Engineer: The target is a DUF3127 domain-containing protein from Prevotella: MNNIFKITGLGEIRQYTNQKGITSHCRDIQLQQLGGKFADRFTSTLFDAEAERELEVGALVAAQLYFYTTEYNDKVFQNVSISEIQTIN

The starting binder is a nanobody, numbered sequentially along its chain: QVKLEESGGGLVQAGGSLRLSCAASGSIYGFLDMGWFRQAPGKEREFVADILIISGNTYYADSVKGRFTIYRDNYKNTVYLQMNSLKPEDTAVYYCNAEYFGVPPPYWGQGTQVTVSS

Co-folded model of the target and the binder:
């Protein structure tokens, strides 16, 4: 999904370590499509250089979302990744 | 369920080159990273290289820095390992690996044999 969103939530920039021992940065983000309070909302995580971008709650962004599922202990989880994000002036 | 399939292994003379491929059965854009491990007979599986899928940042074991290059094809769900200046000590089964953020265990391919003769 490639669309325009409003940032409705941002977490702190924090470190993560992958299963190979490589450390980088991430930041939780919440997005809402335009169209009022009932417009679709998404929660995801920004990684690496994207986590360190200057972003603010209330800002508009162009973002590319990728939807996928994972399975763990016979449960299926719906996930959203952000492959690209840019602020709109 | 996404599956990983390695290819490109074989027999090569010392100083030669090989390119390994790891093809995913689905999109790789959900993965946090993809990479390569190797295991020689009688040894523990060891890290070779990793690429963070979104940023493109790459990481290498000291023993392969400057000789191996990991990269992703923007048009395919495939990660490559270009191996140059190969040495007999690079002989191993090479395994592709991928992980989702916060989701154990990681995914593994079946492995591809690389044999470097003098």
């Amino acid at each position: 999904m490639n669309n325009i969103f409003k940032i409705t939530g941002l977490g702190e920039i924090r470190q993560y370590t992958n299963q190979k021992g490589i450390t980088s940065h991430c930041r939780d983000i919440q997005l809402q499509q335009l169209g009022g309070k009932f417009a679709d909302r998404f929660t995801s995580t920004l990684f690496d250089a994207e986590a360190e971008r200057e972003l603010e709650v209330g800002a508009l962004v162009a973002a590319q979302l990728y939807f996928y599922t994972t399975e763990y202990n016979d449960k299926v989880f719906q996930n959203v990744s952000i492959s690209e994000i840019q602020t709109i002036n | 369920q996404v599956k990983l399939e390695e290819s490109g292994g074989g027999l090569v003379q010392a100083g030669g080159s090989l390119r390994l491929s790891c093809a995913a059965s689905g999109s790789i854009y959900g993965f946090l990273d993809m990479g390569w491990f190797r295991q020689a007979p009688g040894k523990e599986r060891e890290f070779v290289a990793d690429i963070l899928i979104i940023s493109g940042n790459t990481y290498y074991a000291d023993s392969v820095k400057g000789r191996f290059t990991i990269y992703r094809d923007n048009y395919k769900n495939t990660v490559y390992l270009q191996m140059n200046s190969l040495k007999p000590e690079d002989t191993a089964v090479y395994y592709c690996n991928a992980e989702y953020f916060g989701v154990p265990p990681p995914y593994w391919g079946q492995g591809t044999q690389v044999t470097v003769s003098s």

Where does it sit?

Analyst: Across target strands carrying Y16, F47, Y66 and Y68, and a loop carrying Q19 and K20. All structures and binding changes here are computed, not measured.

Engineer: The first mutant changes the binder's Y to L at position 29, E to D at 99 and Y to Q at 100. Y29 touches target Y66 and S81, E99 bonds to Q19 and K20, and Y100 lies against Y68 and T70. Better, worse or tied?

Analyst: Predicted worse. L29 keeps its contacts, but D99 loses its bonds and Q100 only grazes its partners, probably for lack of reach and ring surface.

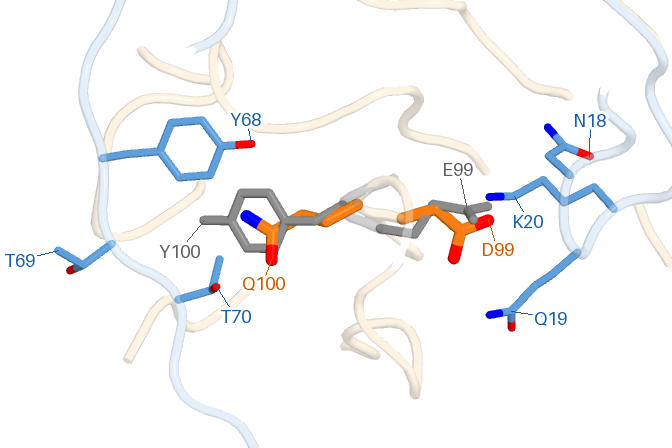
Mutations E99D and Y100Q near target Q19, K20, Y68 and T70, with old side chains gray, new ones orange and target residues blue. These views use one predicted model apiece and draw its polar contacts as dashes; the text follows the consensus of the predictions, so the two can differ.

Engineer: Next, Y to L at 59 and N to G at 97. Y59 touches target I22; N97 hydrogen-bonds to K20. What is the net effect?

Analyst: A large predicted loss, with no reliable placement. Glycine cannot supply that side-chain bond, which may contribute.

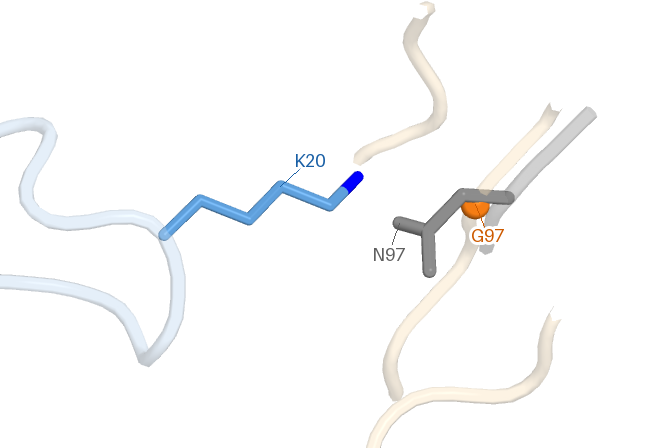
N97G beside target K20.

Engineer: D to Y at 50 and Y to N at 100? D50 bonds to target N18 and K20; Y100 covers Y68 and T70. Do they help or harm?

Analyst: They harm predicted binding. Y50 keeps the N18 bond but cannot form the K20 salt bridge, and N100 makes little contact. Either loss could matter.

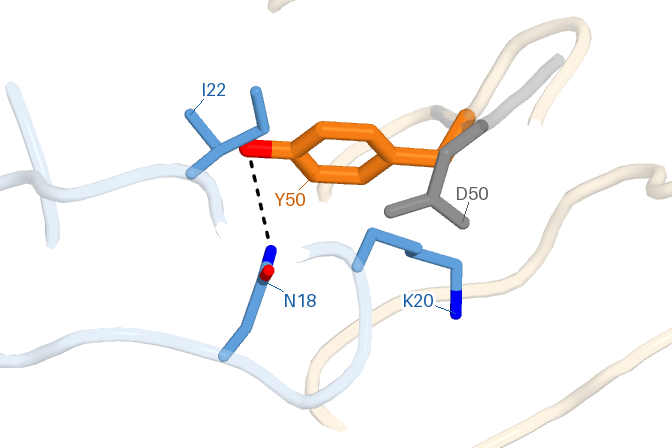
D50Y beside target N18, K20 and I22.

Engineer: How do L to F at 32 and P to I at 105 rate? L32 touches target Y16 and F47; P105 skims Q19.

Analyst: Better in the model, making this the current lead. F32 adds N18, I22 and S24, while I105 reaches Y72. Both plausibly bury more surface, so credit cannot be divided.

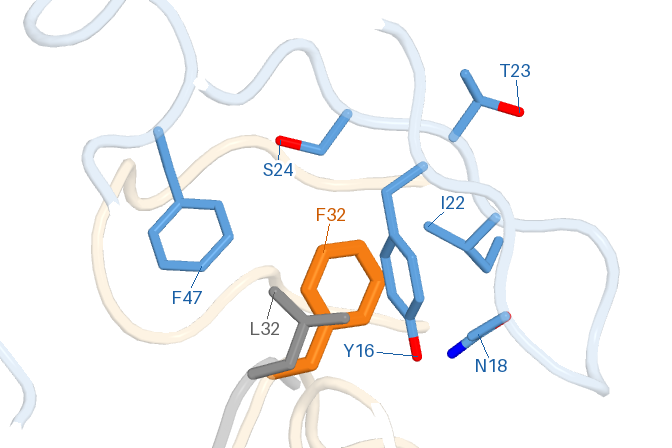
L32F among target Y16, N18, I22, S24 and F47.

Engineer: What comes of G to F at 30, F to W at 32 and G to V at 102? F32 has those contacts, and the glycine backbones bond to target Y68 and Y16, respectively.

Analyst: Predicted binding drops sharply, and the pose is uncertain. Added bulk may crowd the close backbone approaches.

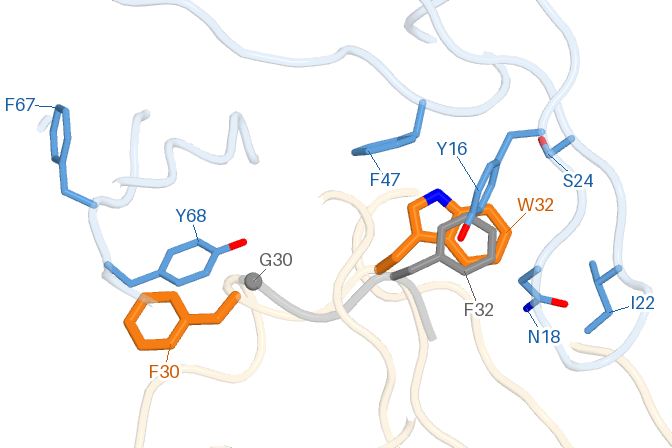
F32W and G30F near target Y16, F47 and Y68.

Engineer: And F to W at 32 with S to N at 55? F32 sits by target Y16 and F47; S55 bonds to and rests against D48. Help or harm?

Analyst: Considerable predicted harm. W32 keeps the same partners, and N55 keeps the bond with less packing. Contacts hardly explain a drop this large.

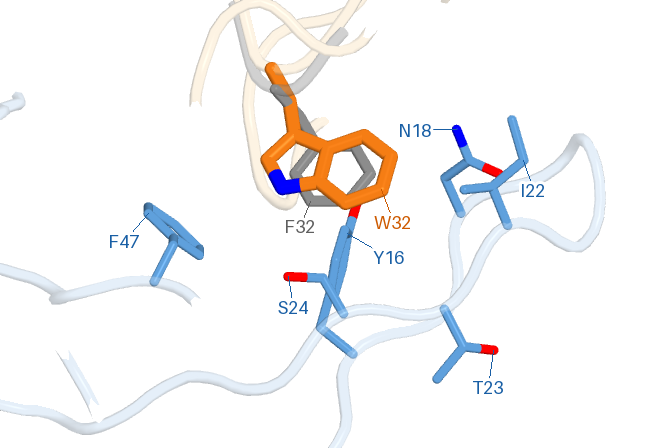
F32W among target Y16, N18, I22, S24 and F47.

Engineer: Rate S to A at 27, Y to G at 59 and F to M at 101. They touch, in order, target Y66, I22, and the Y16, T45 and F47 patch.

Analyst: Worse, as modelled. A27 and M101 keep their partners, but G59 loses I22 and binder I105 leaves Y72. Less hydrophobic burial is a likely cause.

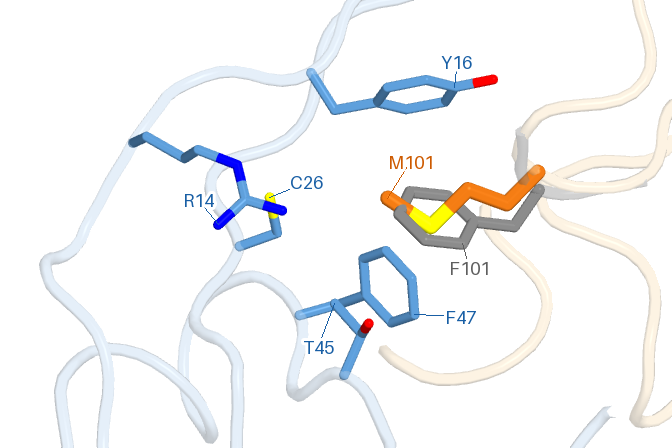
F101M near target Y16, T45 and F47.

Engineer: What is the net result of Y to D at 100 and P to A at 104? Y100 meets target Y68 and T70; P104 meets Q19 and Y72.

Analyst: A large computed loss. Both replacements barely reach the target, and binder G30 and G102 lose their backbone bonds. The two rings may help seat the loops.

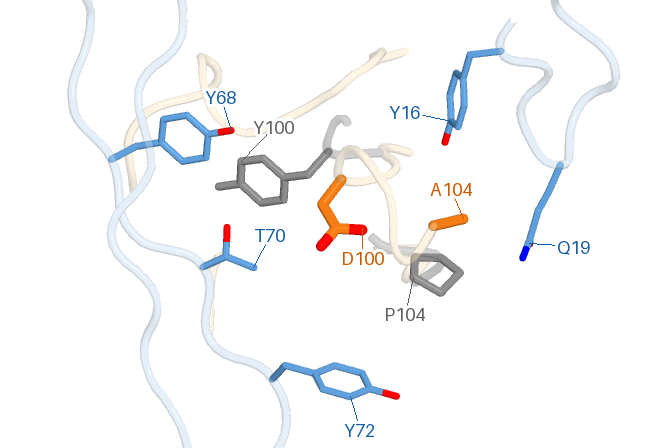
Y100D and P104A near target Q19, Y68, T70 and Y72.

Engineer: Do F to I at 101 and V to M at 103 help? F101 covers target Y16, T45 and F47; V103 touches T70.

Analyst: They hurt badly in the prediction. I101 retains only F47, and M103 shifts to Y72. Branched isoleucine probably cannot span the patch as phenylalanine does.

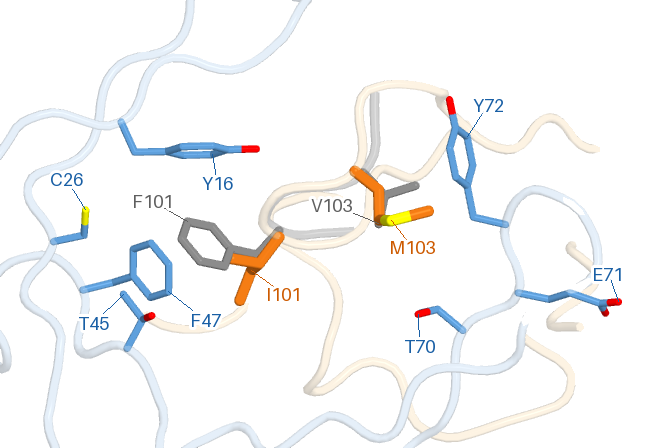
F101I and V103M near target Y16, T45, F47, T70 and Y72.

Engineer: Where do Y to L at 29 and I to L at 54 rank? Y29 touches target Y66 and S83 and bonds to S81 through its backbone; I54 touches F47.

Analyst: Predicted better, and both enter the current lead. L29 preserves everything, suggesting its ring is dispensable, while L54 adds S83. Neither mutation is tested alone.

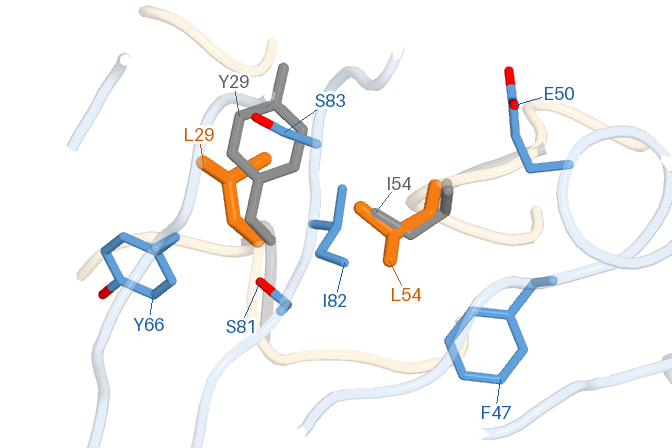
Y29L and I54L near target F47, Y66, S81 and S83.

Engineer: Now D to N at 50 and L to V at 54. D50 pairs with target K20; L54 spans F47 and S83. Net gain or loss?

Analyst: A predicted loss. Neutral N50 gives up the salt bridge and shorter V54 misses S83, so charge and reach may both count.

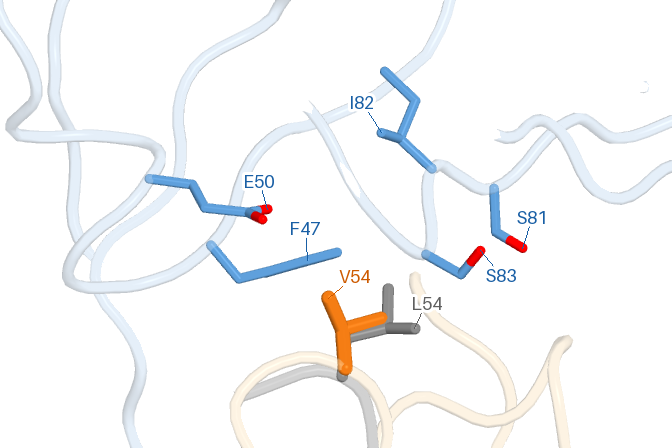
L54V near target F47 and S83.

Engineer: Take L to I at 54, E to T at 99 and P to I at 106. L54 touches target F47 and S83, E99 meets N18 and Q19, and P106 has no stable partner. Help or harm?

Analyst: They help predicted binding, and all three enter the current lead. I54 keeps only S83, but T99 bonds to N18 and touches K20, and I106 lies against Q19 and K20. A closer fit around that loop may explain it.

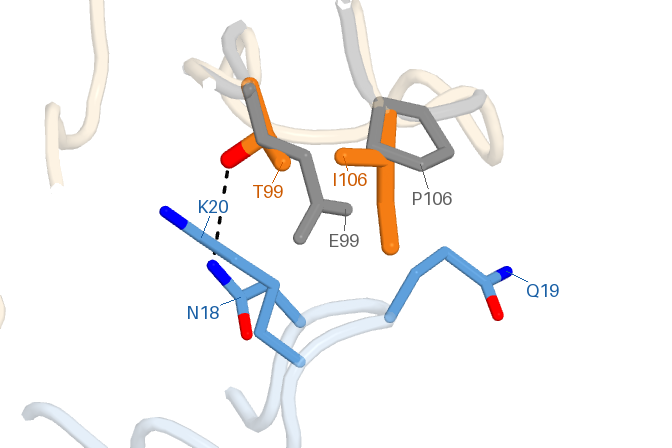
E99T and P106I beside target N18, Q19 and K20.

Engineer: How about S to L at 27, D to L at 33 and I to V at 54? S27 touches target Y66, D33 bonds to N18 and K20, and I54 touches S83.

Analyst: Far worse in the model, with no dependable pose. Removing the acid beside K20 is one plausible cause.

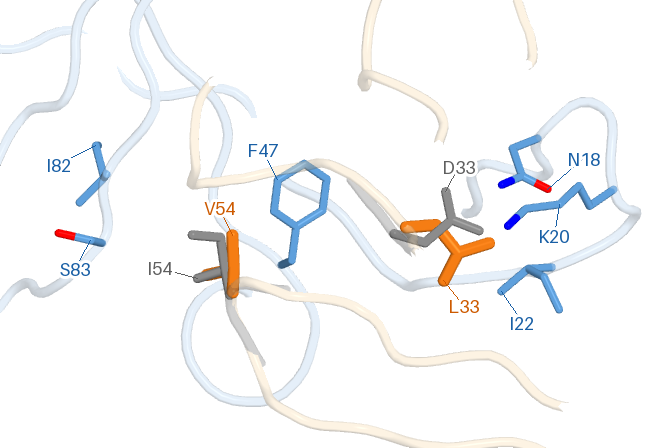
D33L and I54V, overlaid on the earlier design's pose, near target N18, K20 and S83.

Engineer: What follows from F to A at 32 and I to F at 54? F32 contacts target Y16, N18, S24 and F47; I54 contacts S83.

Analyst: A steep predicted loss. A32 holds no lasting contact, F54 moves to F47 and S81, and binder T99 loses its partners. Alanine probably leaves a gap.

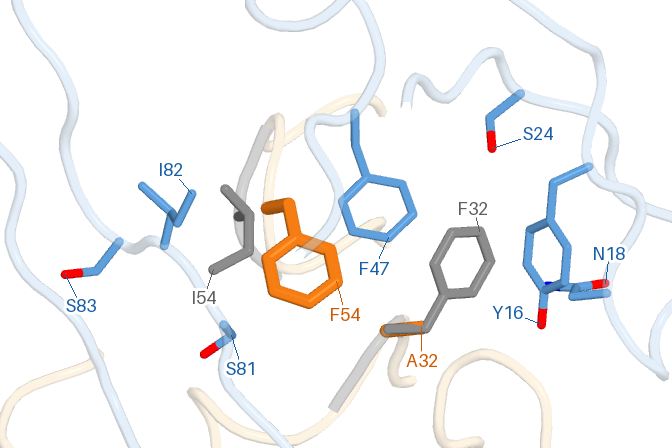
F32A and I54F near target Y16, F47, S81 and S83.

Engineer: Are L to R at 52 and S to D at 55 helpful? L52 brushes target I22, S24 and D48; S55 bonds to D48.

Analyst: Very harmful to predicted binding. R52 gains an S24 bond and a D48 salt bridge, but D55 puts negative charge beside D48, and binder N57 loses its bond there. Repulsion may outweigh the gains.

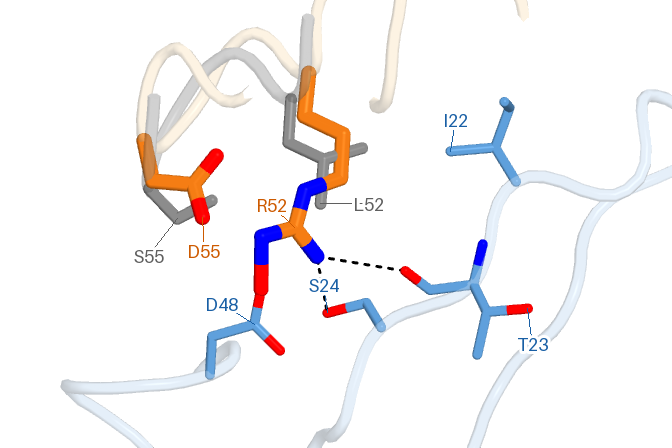
L52R and S55D near target I22, S24 and D48.

Engineer: Rate F to L at 32 and P to F at 104. F32 lies by target Y16 and F47, P104 by Q19 and Y72.

Analyst: Predicted far worse, without a trustworthy pose. Leucine is tolerated at 32 in the starting binder, so losing the proline may contribute.

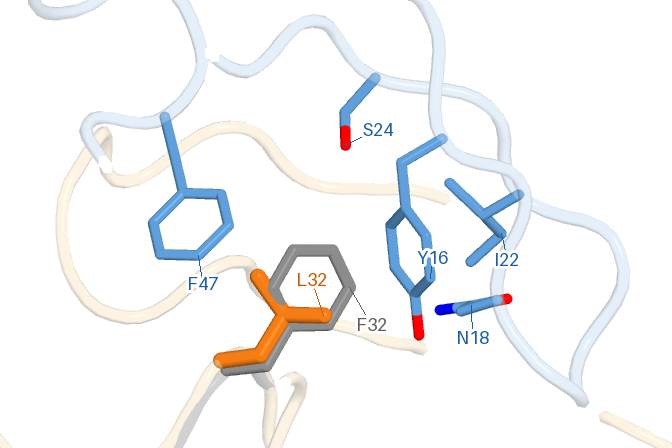
F32L among target Y16, N18, S24 and F47.

Engineer: And the net effect of Y to Q at 100 and I to P at 106? Y100 touches target Y68 and T70; I106 touches Q19 and K20.

Analyst: A large predicted loss, with placement uncertain. Both mutations plausibly weaken packing.

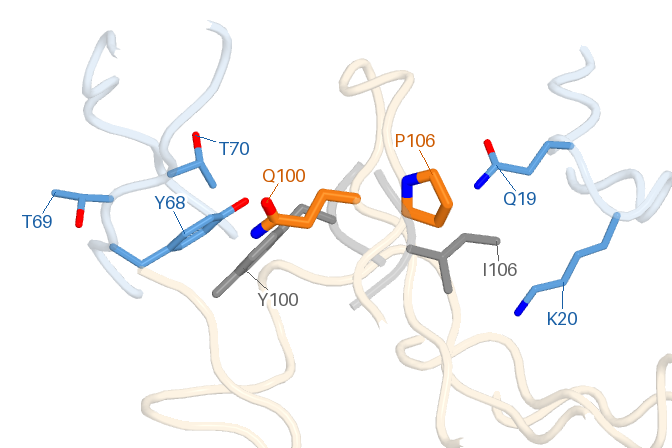
Y100Q and I106P near target Q19, K20, Y68 and T70.

Engineer: Which design is best overall?

Analyst: The current lead, with L29, F32, T99, I105 and I106, and position 54 back at isoleucine. It has a confident modelled interface and far better predicted binding than the start: QVKLEESGGGLVQAGGSLRLSCAASGSILGFFDMGWFRQAPGKEREFVADILIISGNTYYADSVKGRFTIYRDNYKNTVYLQMNSLKPEDTAVYYCNATYFGVPIIYWGQGTQVTVSS

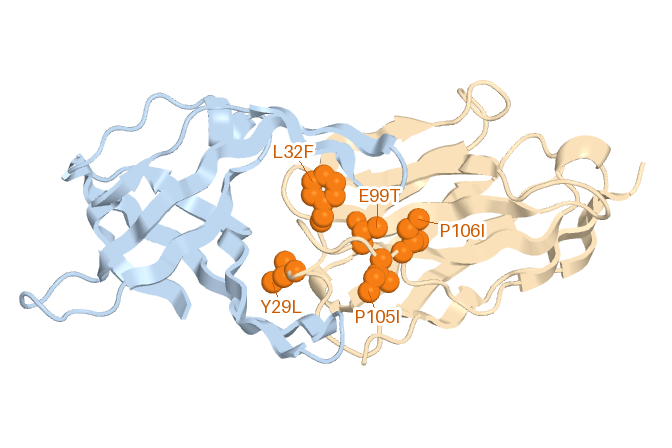
The final complex, target pale blue and binder pale orange, with side chains that differ from the start as orange spheres.

Engineer: What does this target want?

Analyst: The predictions favor phenylalanines at binder 32 and 101 against target Y16 and F47, and tyrosines at 100 against Y68 and at 59 against I22. Around target N18, Q19 and K20, they favor acidic D33 and D50, polar N97 and T99, and hydrophobic I106. Binder P104 and I105 cover target Y72, leucine suffices at 29, and leucine or isoleucine suits 54.

They argue against bulk at binder G30 and G102, tryptophan or alanine at 32, polar replacements for Y100, removing acids near target K20, and adding one beside D48. Every mutant combines mutations, so each preference remains an inference.